Substitutions in a nanobody against a bacterial nucleotidyl transferase domain protein

The target was a bacterial polymerase nucleotidyl transferase domain-containing protein: MHPEILRHRDAIAALCRRFGVTRLEVFGSAARGDDFDPARSDVDLLVEFEPGSQRDFAALVEFEEALETVFGRKVDVLERHVLMASHNYIRRRSILADARPFYTETRHAA

The starting nanobody, numbered sequentially along the chain like the target, was: QVQLVESGGGLVQAGGSLRLSCAASGSDLSKYRVGWYRQAPGKQRELVAAITSLGFIYYADSVKGRFTLSRDNAKNTVYLQMNSLKPEDTAVYYCNVYRRPSYWGQGTQVTVSS

A model of the two together, with the target as the first chain:
């Protein structure tokens, strides 16, 4: 994973807690690190939200905008359940193969 | 400057179909999230369907199986095929291109009579 992405880990973790994210992964060039252009490359993220959370596309856009502020670049957020429902098996396999963990919620007693 | 023109709205009986179009100029729709939203009088604007910059398509639960979003890159146009229309689908339908800033069309009225 490219160092430019890693330096934001704590700020991103705070955003994930605020938005009810349980799992966030980086995929694409930012995850591979070898073909990422620090000046130009977008950050591609795979997200999973808390079960039972009401999530519409507007909430996803809000989360994406907050991430863009932290990373200082364009961010594309894809929900994991949308990826898993895709019939484009080649693209799905490629995204999953590239995906690297970035945030996982720490479970706490309710 | 980005301009979005919605068309294809109208009056239709329940069970009927309409096809909405959103034609864009000044922006390549294939590079951005493009969404269809609707707003009934006295209600908040709600997402109906969207295609992400990565090409994945989302639908609101209330329209899944009845509405189909598609994109024609050669015409720089996004469509919403609406089948099995219900009176609850009556609203102004808006096209949205998400970029900074977001761009909205003027809307097209869809009225479904019983």
């Amino acid at each position: 994973m490219h160092p430019e992405i890693l330096r934001h880990r704590d700020a991103i973790a705070a955003l994930c807690r605020r938005f009810g994210v349980t799992r966030l992964e980086v995929f694409g060039s930012a995850a591979r690190g070898d073909d990422f252009d620090p000046a130009r490359s977008d950050v591609d993220l795979l997200v999973e939200f808390e079960p039972g959370s009401q999530r519409d596309f507007a909430a996803l856009v809000e989360f994406e905008e907050a991430l863009e502020t932290v990373f200082g670049r364009k961010v594309d957020v894809l929900e994991r359940h949308v990826l898993m429902a895709s019939h484009n098996y080649i693209r799905r396999r490629s995204i999953l193969a590239d995906a690297r963990p970035f945030y996982t919620e720490t479970r706490h007693a309710a | 400057q980005v301009q979005l023109v919605e068309s294809g709205g109208g009056l239709v009986q329940a069970g009927g179909s309409l096809r909405l179009s959103c034609a864009a100029s000044g922006s390549d729709l294939s590079k951005y999230r493009v969404g269809w939203y609707r707003q009934a009088p006295g209600k908040q604007r709600e997402l109906v369907a969207a295609i992400t910059s990565l090409g994945f398509i989302y639908y609101a639960d209330s329209v899944k199986g009845r509405f189909t979003l598609s994109r024609d890159n050669a015409k720089n146009t996004v469509y919403l095929q609406m089948n099995s229309l219900k009176p609850e689908d009556t609203a102004v339908y808006y096209c949205n291109v998400y970029r900074r800033p977001s761009y909205w069309g003027q809307g097209t009225q869809v009225t479904v009579s019983s």

Every structure and binding effect described here was predicted by computation, and none was measured.

The first variant was R33→S/Y98→S. In the nanobody's CDR1, R33 lay against target F57 and formed a salt bridge with E64, while Y98 in CDR3 rested on target V61. Predicted binding was essentially unchanged, and the starting design remained the running best. The serines still reached F57 and V61, but the salt bridge was gone. Binder L54 gained contact with target L78, and binder Y58 added a hydrogen bond to target E79. Either the large side chains had contributed little, or these gains offset their loss.

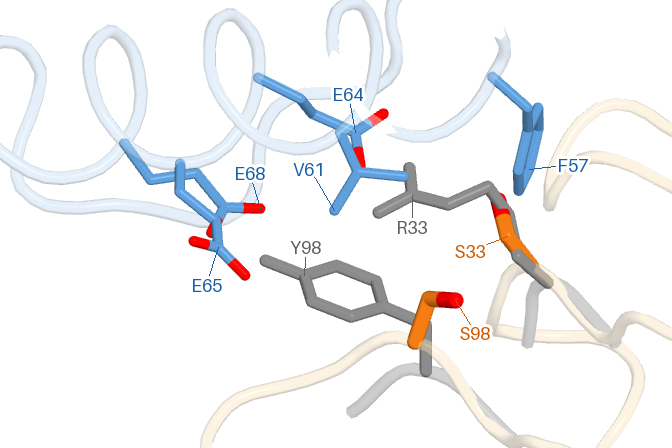
R33→S/Y98→S beside target F57, V61 and E64, with old side chains in gray, new ones in orange and target residues in blue. Throughout, dashed lines are the polar contacts of just the one model drawn; the text goes by what most predictions agree on, which may be fewer bonds.

R33→L/F56→V replaced the same arginine along with a CDR2 phenylalanine that sat among target L78, V82, L83, S86 and I95. This variant was predicted to bind more weakly and could not be placed reliably on the target. Since losing the arginine had been tolerated once, the likelier culprit was valine, which is probably too short to span that largely hydrophobic patch.

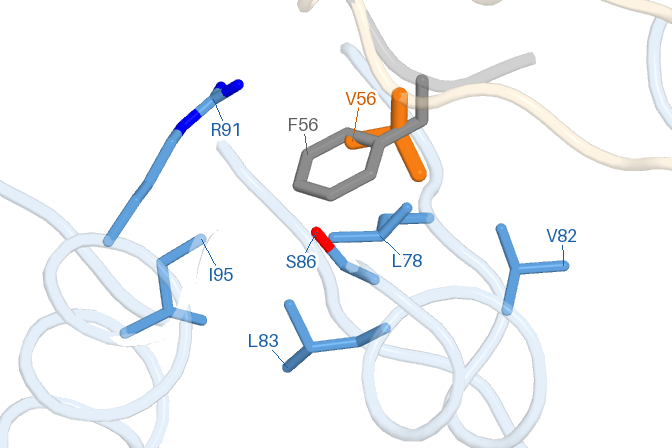
F56→V with target L78, V82, L83 and I95.

L54→P/F56→W/R100→S involved both CDR2 and CDR3. Besides F56 in its patch, it replaced L54, which touched target F27 and hydrogen-bonded through the backbone to R91, and R100, which formed a salt bridge with target E68. It ranked lower, with no dependable model of the complex. Proline restricts the backbone, tryptophan needs extra room and serine carries no charge, so any of them could have been responsible.

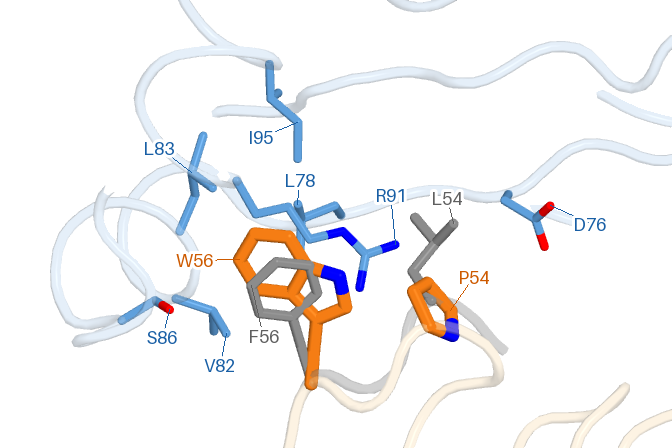
F56→W and L54→P, overlaid on the earlier design's pose, with target D76, L78, L83 and R91.

In I57→L/R100→F, the CDR2 isoleucine had only grazed target V82, and the arginine was the partner of target E68. The result was expected to be a weaker binder, and its position on the target was uncertain. A phenyl ring may have been poorly suited to that acidic surface, though the change in CDR2 could also have mattered.

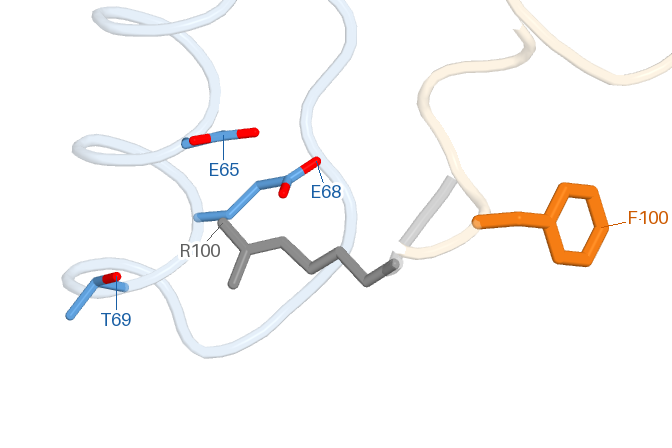
R100→F, overlaid on the earlier design's pose, with target E65, E68 and T69.

F56→T/Y58→M exchanged two CDR2 aromatics: F56 in the patch around target L83, and Y58, which contacted target F57, L60, E79 and V82 and hydrogen-bonded to the E79 backbone. It was predicted to bind worse, and no convincing complex emerged. Threonine covers much less surface than a ring and methionine lacks the hydroxyl, which plausibly weakened the center of the interface.

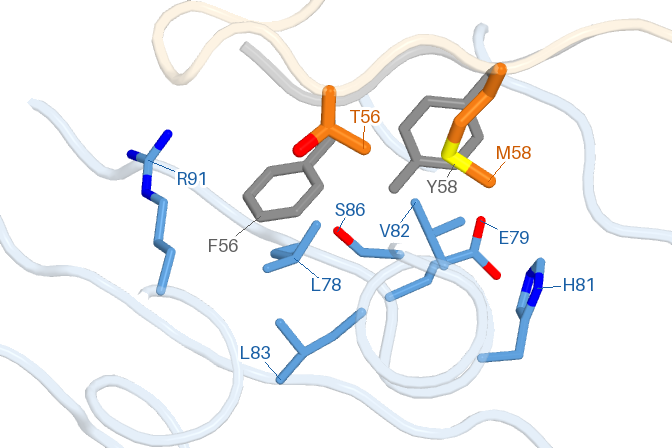
Y58→M and F56→T, overlaid on the earlier design's pose, with target L78, E79, V82 and L83.

R33→P/G35→A lay entirely in CDR1, where R33 met target F57 and E64 and G35 had no steady contact. This variant was predicted to bind more tightly and became the running best. P33 kept the contact with F57 without the salt bridge, A35 just reached the same ring, and binder Y58 added a hydrogen bond to target E79. Small nonpolar groups may suit the surroundings of F57, and both substitutions could have stiffened the backbone, but their effects were not separated.

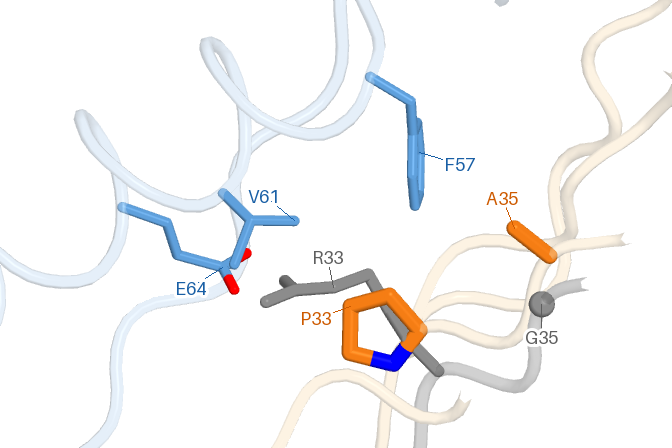
R33→P/G35→A with target F57, V61 and E64.

K31→F/Y98→F/R100→H was made on that new background. There, K31 in CDR1 brushed target K74, Y98 lay against target F57 and V61, and R100 against target E65. The variant ranked far lower and had no trustworthy placement. It gave up positive charges facing a rather acidic target, but without contacts to inspect the cause remained unclear.

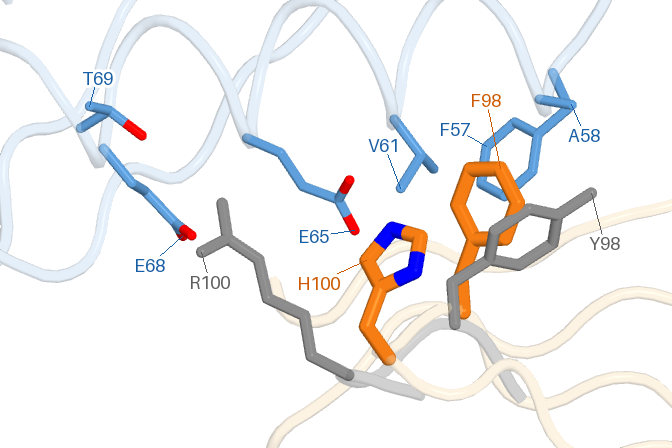
R100→H and Y98→F, overlaid on the earlier design's pose, with target F57, V61, E65 and E68.

F56→I/Y98→R replaced the ring in the hydrophobic patch, now also touching target R91, and the ring beside target F57 and V61. Weaker binding was predicted, and the binding mode was unresolved. Branched isoleucine may not reproduce a flat aromatic surface, and arginine would have brought a long, charged side chain toward nonpolar neighbors.

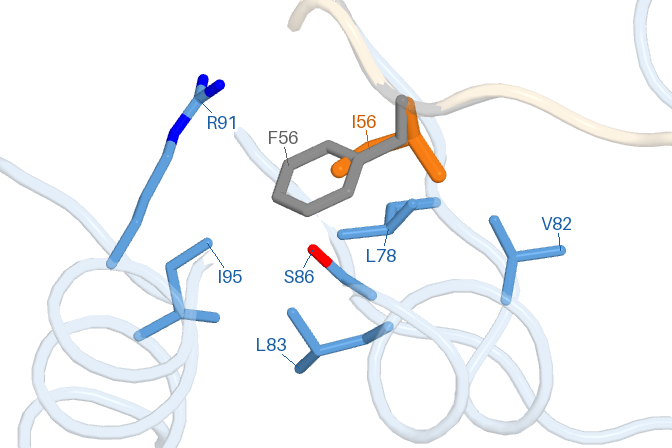
F56→I, overlaid on the earlier design's pose, with target L78, V82, L83 and I95.

L54→I/F56→L altered the CDR2 pair in which L54 contacted target F27, D76, L78 and R91, and F56 occupied the adjoining patch. This was expected to be a much weaker binder, and it could not be positioned with confidence. Both residues stayed hydrophobic, which suggested that shape mattered here as well as nonpolar character.

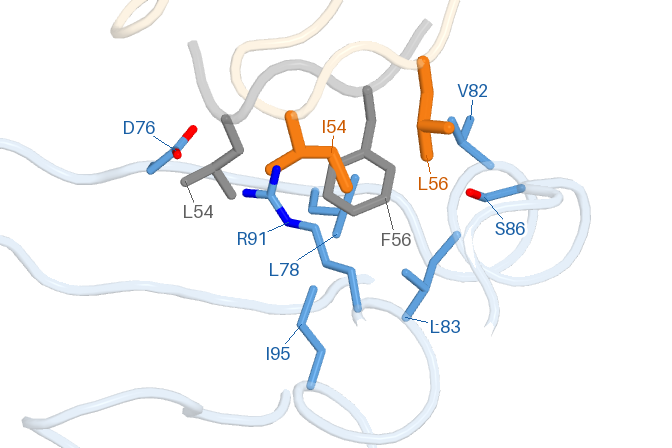
F56→L and L54→I with target D76, L78, L83, R91 and I95.

Y98→I/R100→P changed the CDR3 residues facing target F57 and V61, and target E65, respectively. It ranked below the running best, again without a reliable complex. A branched residue and a proline so close together might have reshaped the short loop, but there were no contacts to confirm this.

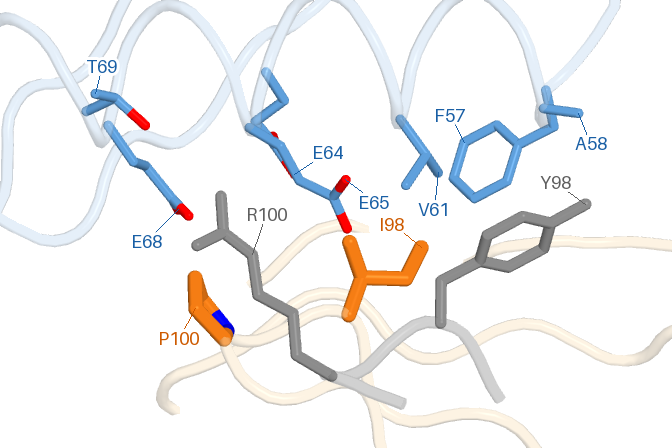
Y98→I/R100→P with target F57, V61, E64 and E65.

L54→Y/Y98→L/R100→K combined a change beside target F27, D76 and L78 with changes at the CDR3 contacts to target F57, V61 and E65. It was predicted to bind far worse, and its placement was doubtful. Lysine preserved the charge at position 100, so charge there was apparently not enough. Tyrosine may have been too bulky for the space L54 occupied.

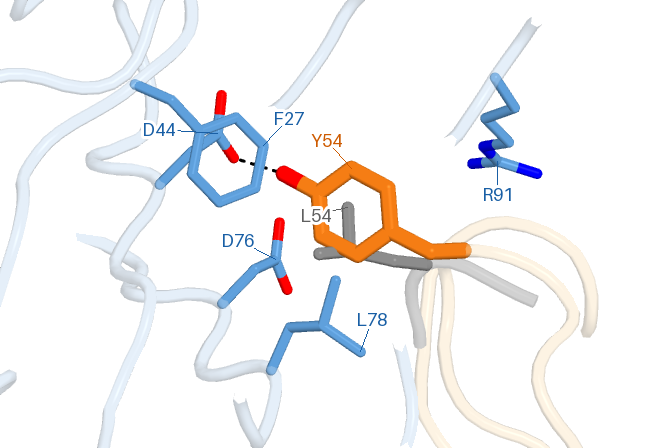
L54→Y with target F27, D44, D76, L78 and R91.

In A50→Y/T52→V/R100→P, the CDR2 residues A50 and T52 both lay near target F57, the alanine in firm contact and the threonine only marginally, while R100 lay against target E65. This variant was expected to be a stronger binder and took over as the running best. Y50 contacted target F57 and L60 and hydrogen-bonded to E79, V52 grazed V77 and L78, and P100 still met E65. Binder A35 and framework Y37 now also settled against F57. Binder Y58 gave up its contact with F57 and a hydrogen bond to E79, and gained target H81. Y50 seemed to have assumed part of its neighbor's role, offering a ring to the hydrophobic helix face and a hydroxyl to the adjacent strand. R100→P had now appeared in both a lower- and a higher-ranking variant, so its own effect was uncertain.

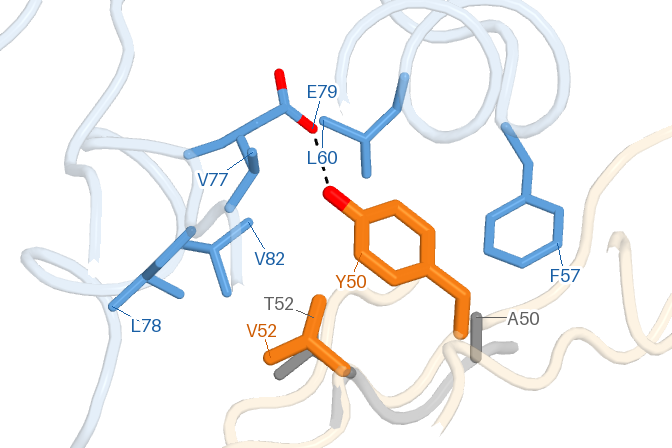
A50→Y and T52→V with target F57, L60, V77, L78 and E79.

P33→R/Y50→A restored two starting residues, replacing a proline that touched target F57 and V61 and a tyrosine that engaged target F57, L60 and E79. It was predicted to bind much more weakly. R33 regained the salt bridge with E64 and both residues still met F57, but their contacts with V61, L60 and E79 disappeared. Binder Y58 and P100 also lost target H81 and E65, although binder Y32 and F56 picked up target K74 and V82. As a pair, P33 and Y50 appeared to be worth much more than the salt bridge.

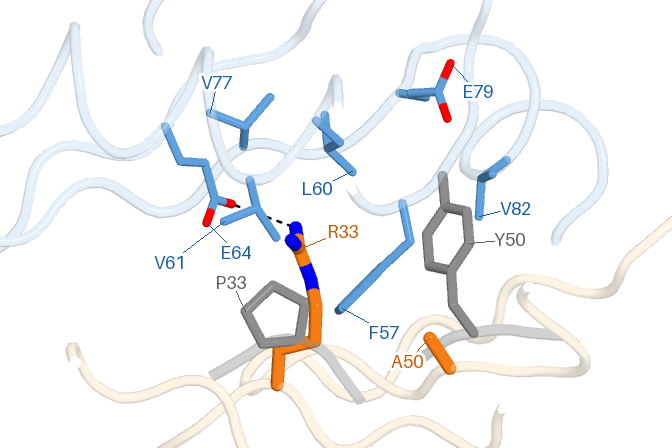
P33→R/Y50→A with target F57, L60, V61, E64 and E79.

S53→A/F56→Y removed the CDR2 hydroxyl that hydrogen-bonded to target D76 and added one to the ring lying among target L78, L83, S86, R91 and I95. The variant ranked lower. A53 only skimmed D76, whereas Y56 kept the same neighbors as the phenylalanine. The lost hydrogen bond was the most visible explanation, though a hydroxyl in a mostly nonpolar patch may also have carried a cost.

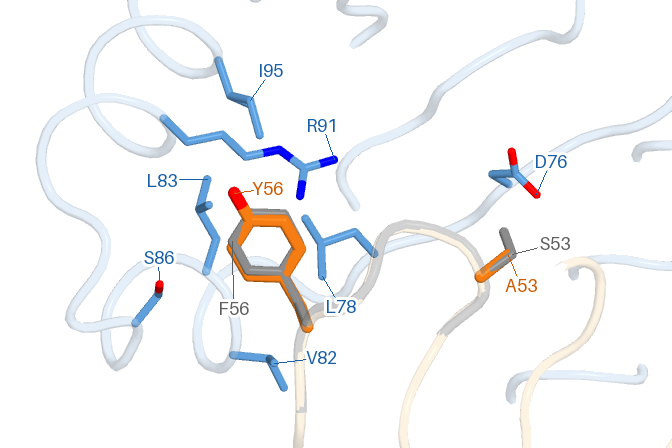
F56→Y and S53→A with target D76, L78, L83, R91 and I95.

V34→I/L54→S/Y98→I touched all three CDRs. V34 had slight contact with target F57, L54 met target F27, D76 and R91, and Y98 lay against target V61 and E62. A weaker binder was predicted. S54 kept the backbone hydrogen bond to R91 but lost F27 and D76. I34 remained marginal, I98 contacted F57 and V61, and binder P33 no longer reached V61. The missing leucine contacts were a likely cost, with the isoleucine at 98 another candidate.

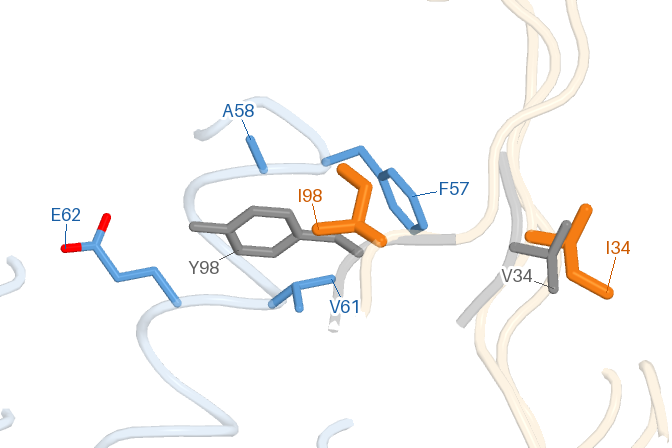
Y98→I and V34→I with target F57, A58, V61 and E62.

V34→T/Y98→G replaced the same valine at the edge of target F57 and the same tyrosine against target V61 and E62. It was predicted to bind far more tightly and became the running best. T34 only brushed F57, G98 only brushed F57 and V61, and binder P33 lost its contact with V61. The contacts did not explain the gain. Glycine may have relieved crowding or allowed CDR3 a more favorable conformation, but threonine could equally have contributed.

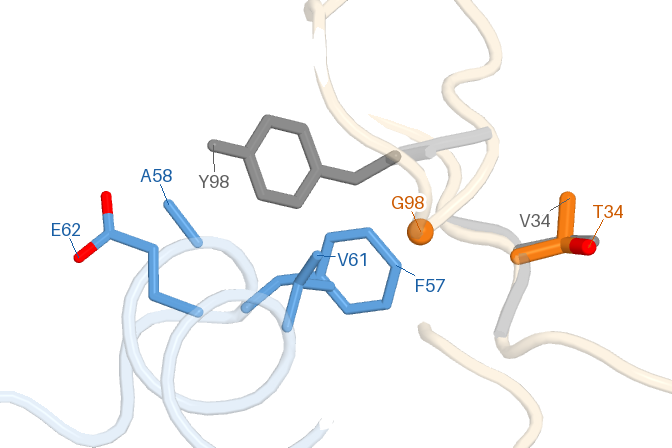
Y98→G/V34→T with target F57, A58, V61 and E62.

L54→K/G98→L/R99→W replaced the leucine beside target F27, D76 and R91, together with two CDR3 residues in light contact with target V61, the glycine also grazing F57. This variant ranked far below the running best. K54 formed a salt bridge with target D44 and kept D76 and the backbone bond to R91, but lost F27. L98 contacted target F57, A58 and V61, and W99 skimmed E65. The salt bridge may not have repaid the loss of nonpolar contact with F27, and renewed bulk at 98 may have crowded the helix.

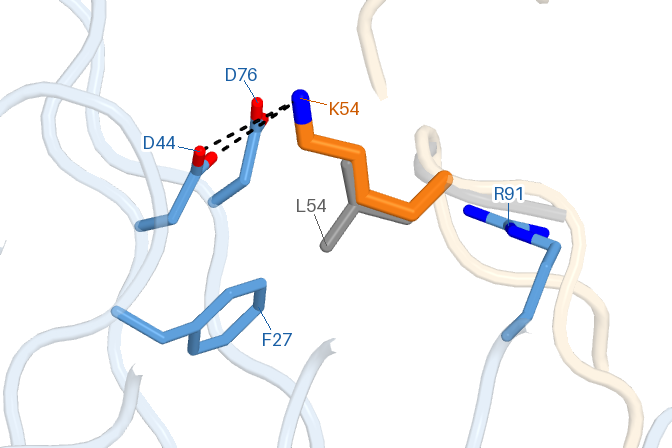
L54→K with target F27, D44, D76 and R91.

The best design overall carried R33→P/V34→T/G35→A/A50→Y/T52→V/Y98→G/R100→P. It had a confidently modelled interface and was predicted to bind far better than the start.

Its sequence was: QVQLVESGGGLVQAGGSLRLSCAASGSDLSKYPTAWYRQAPGKQRELVAYIVSLGFIYYADSVKGRFTLSRDNAKNTVYLQMNSLKPEDTAVYYCNVGRPPSYWGQGTQVTVSS

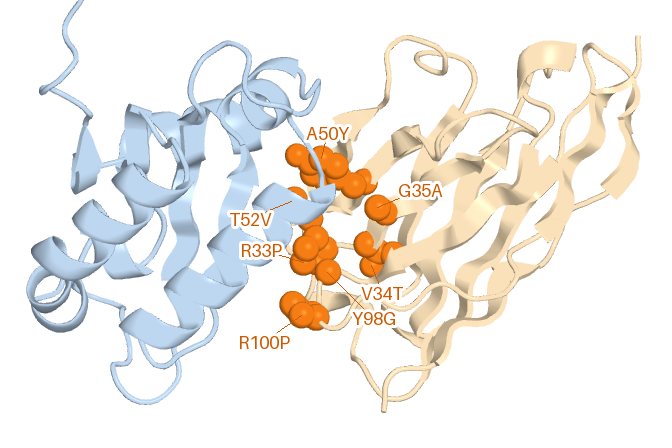
The whole final complex, with the target in pale blue, the binder in pale orange and side chains that differ from the start as orange spheres.

The predictions favored a binder that surrounded target F57 with nonpolar surface, supplied by P33, A35, Y50 and framework Y37 and L47. Tyrosine suited position 50, where it also reached target L60 and hydrogen-bonded to E79. The rest of CDR2 carried the neighboring surface, with a hydroxyl at 53 for target D76, leucine at 54 beside F27 with a backbone bond to R91, phenylalanine at 56 against L78, L83 and I95, and tyrosine at 58 against H81 and V82. At the edges, binder K31 hydrogen-bonded through the backbone to target K74, and P100 met target E65.

The predictions argued against replacing binder L54 or F56, even conservatively, and leaned toward glycine over bulky residues at 98, paired with threonine at 34. They gave little reason to pursue salt bridges to target E64 or D44 at the expense of a close nonpolar fit. Because every variant combined substitutions, these preferences were better supported for the combinations than for any single residue.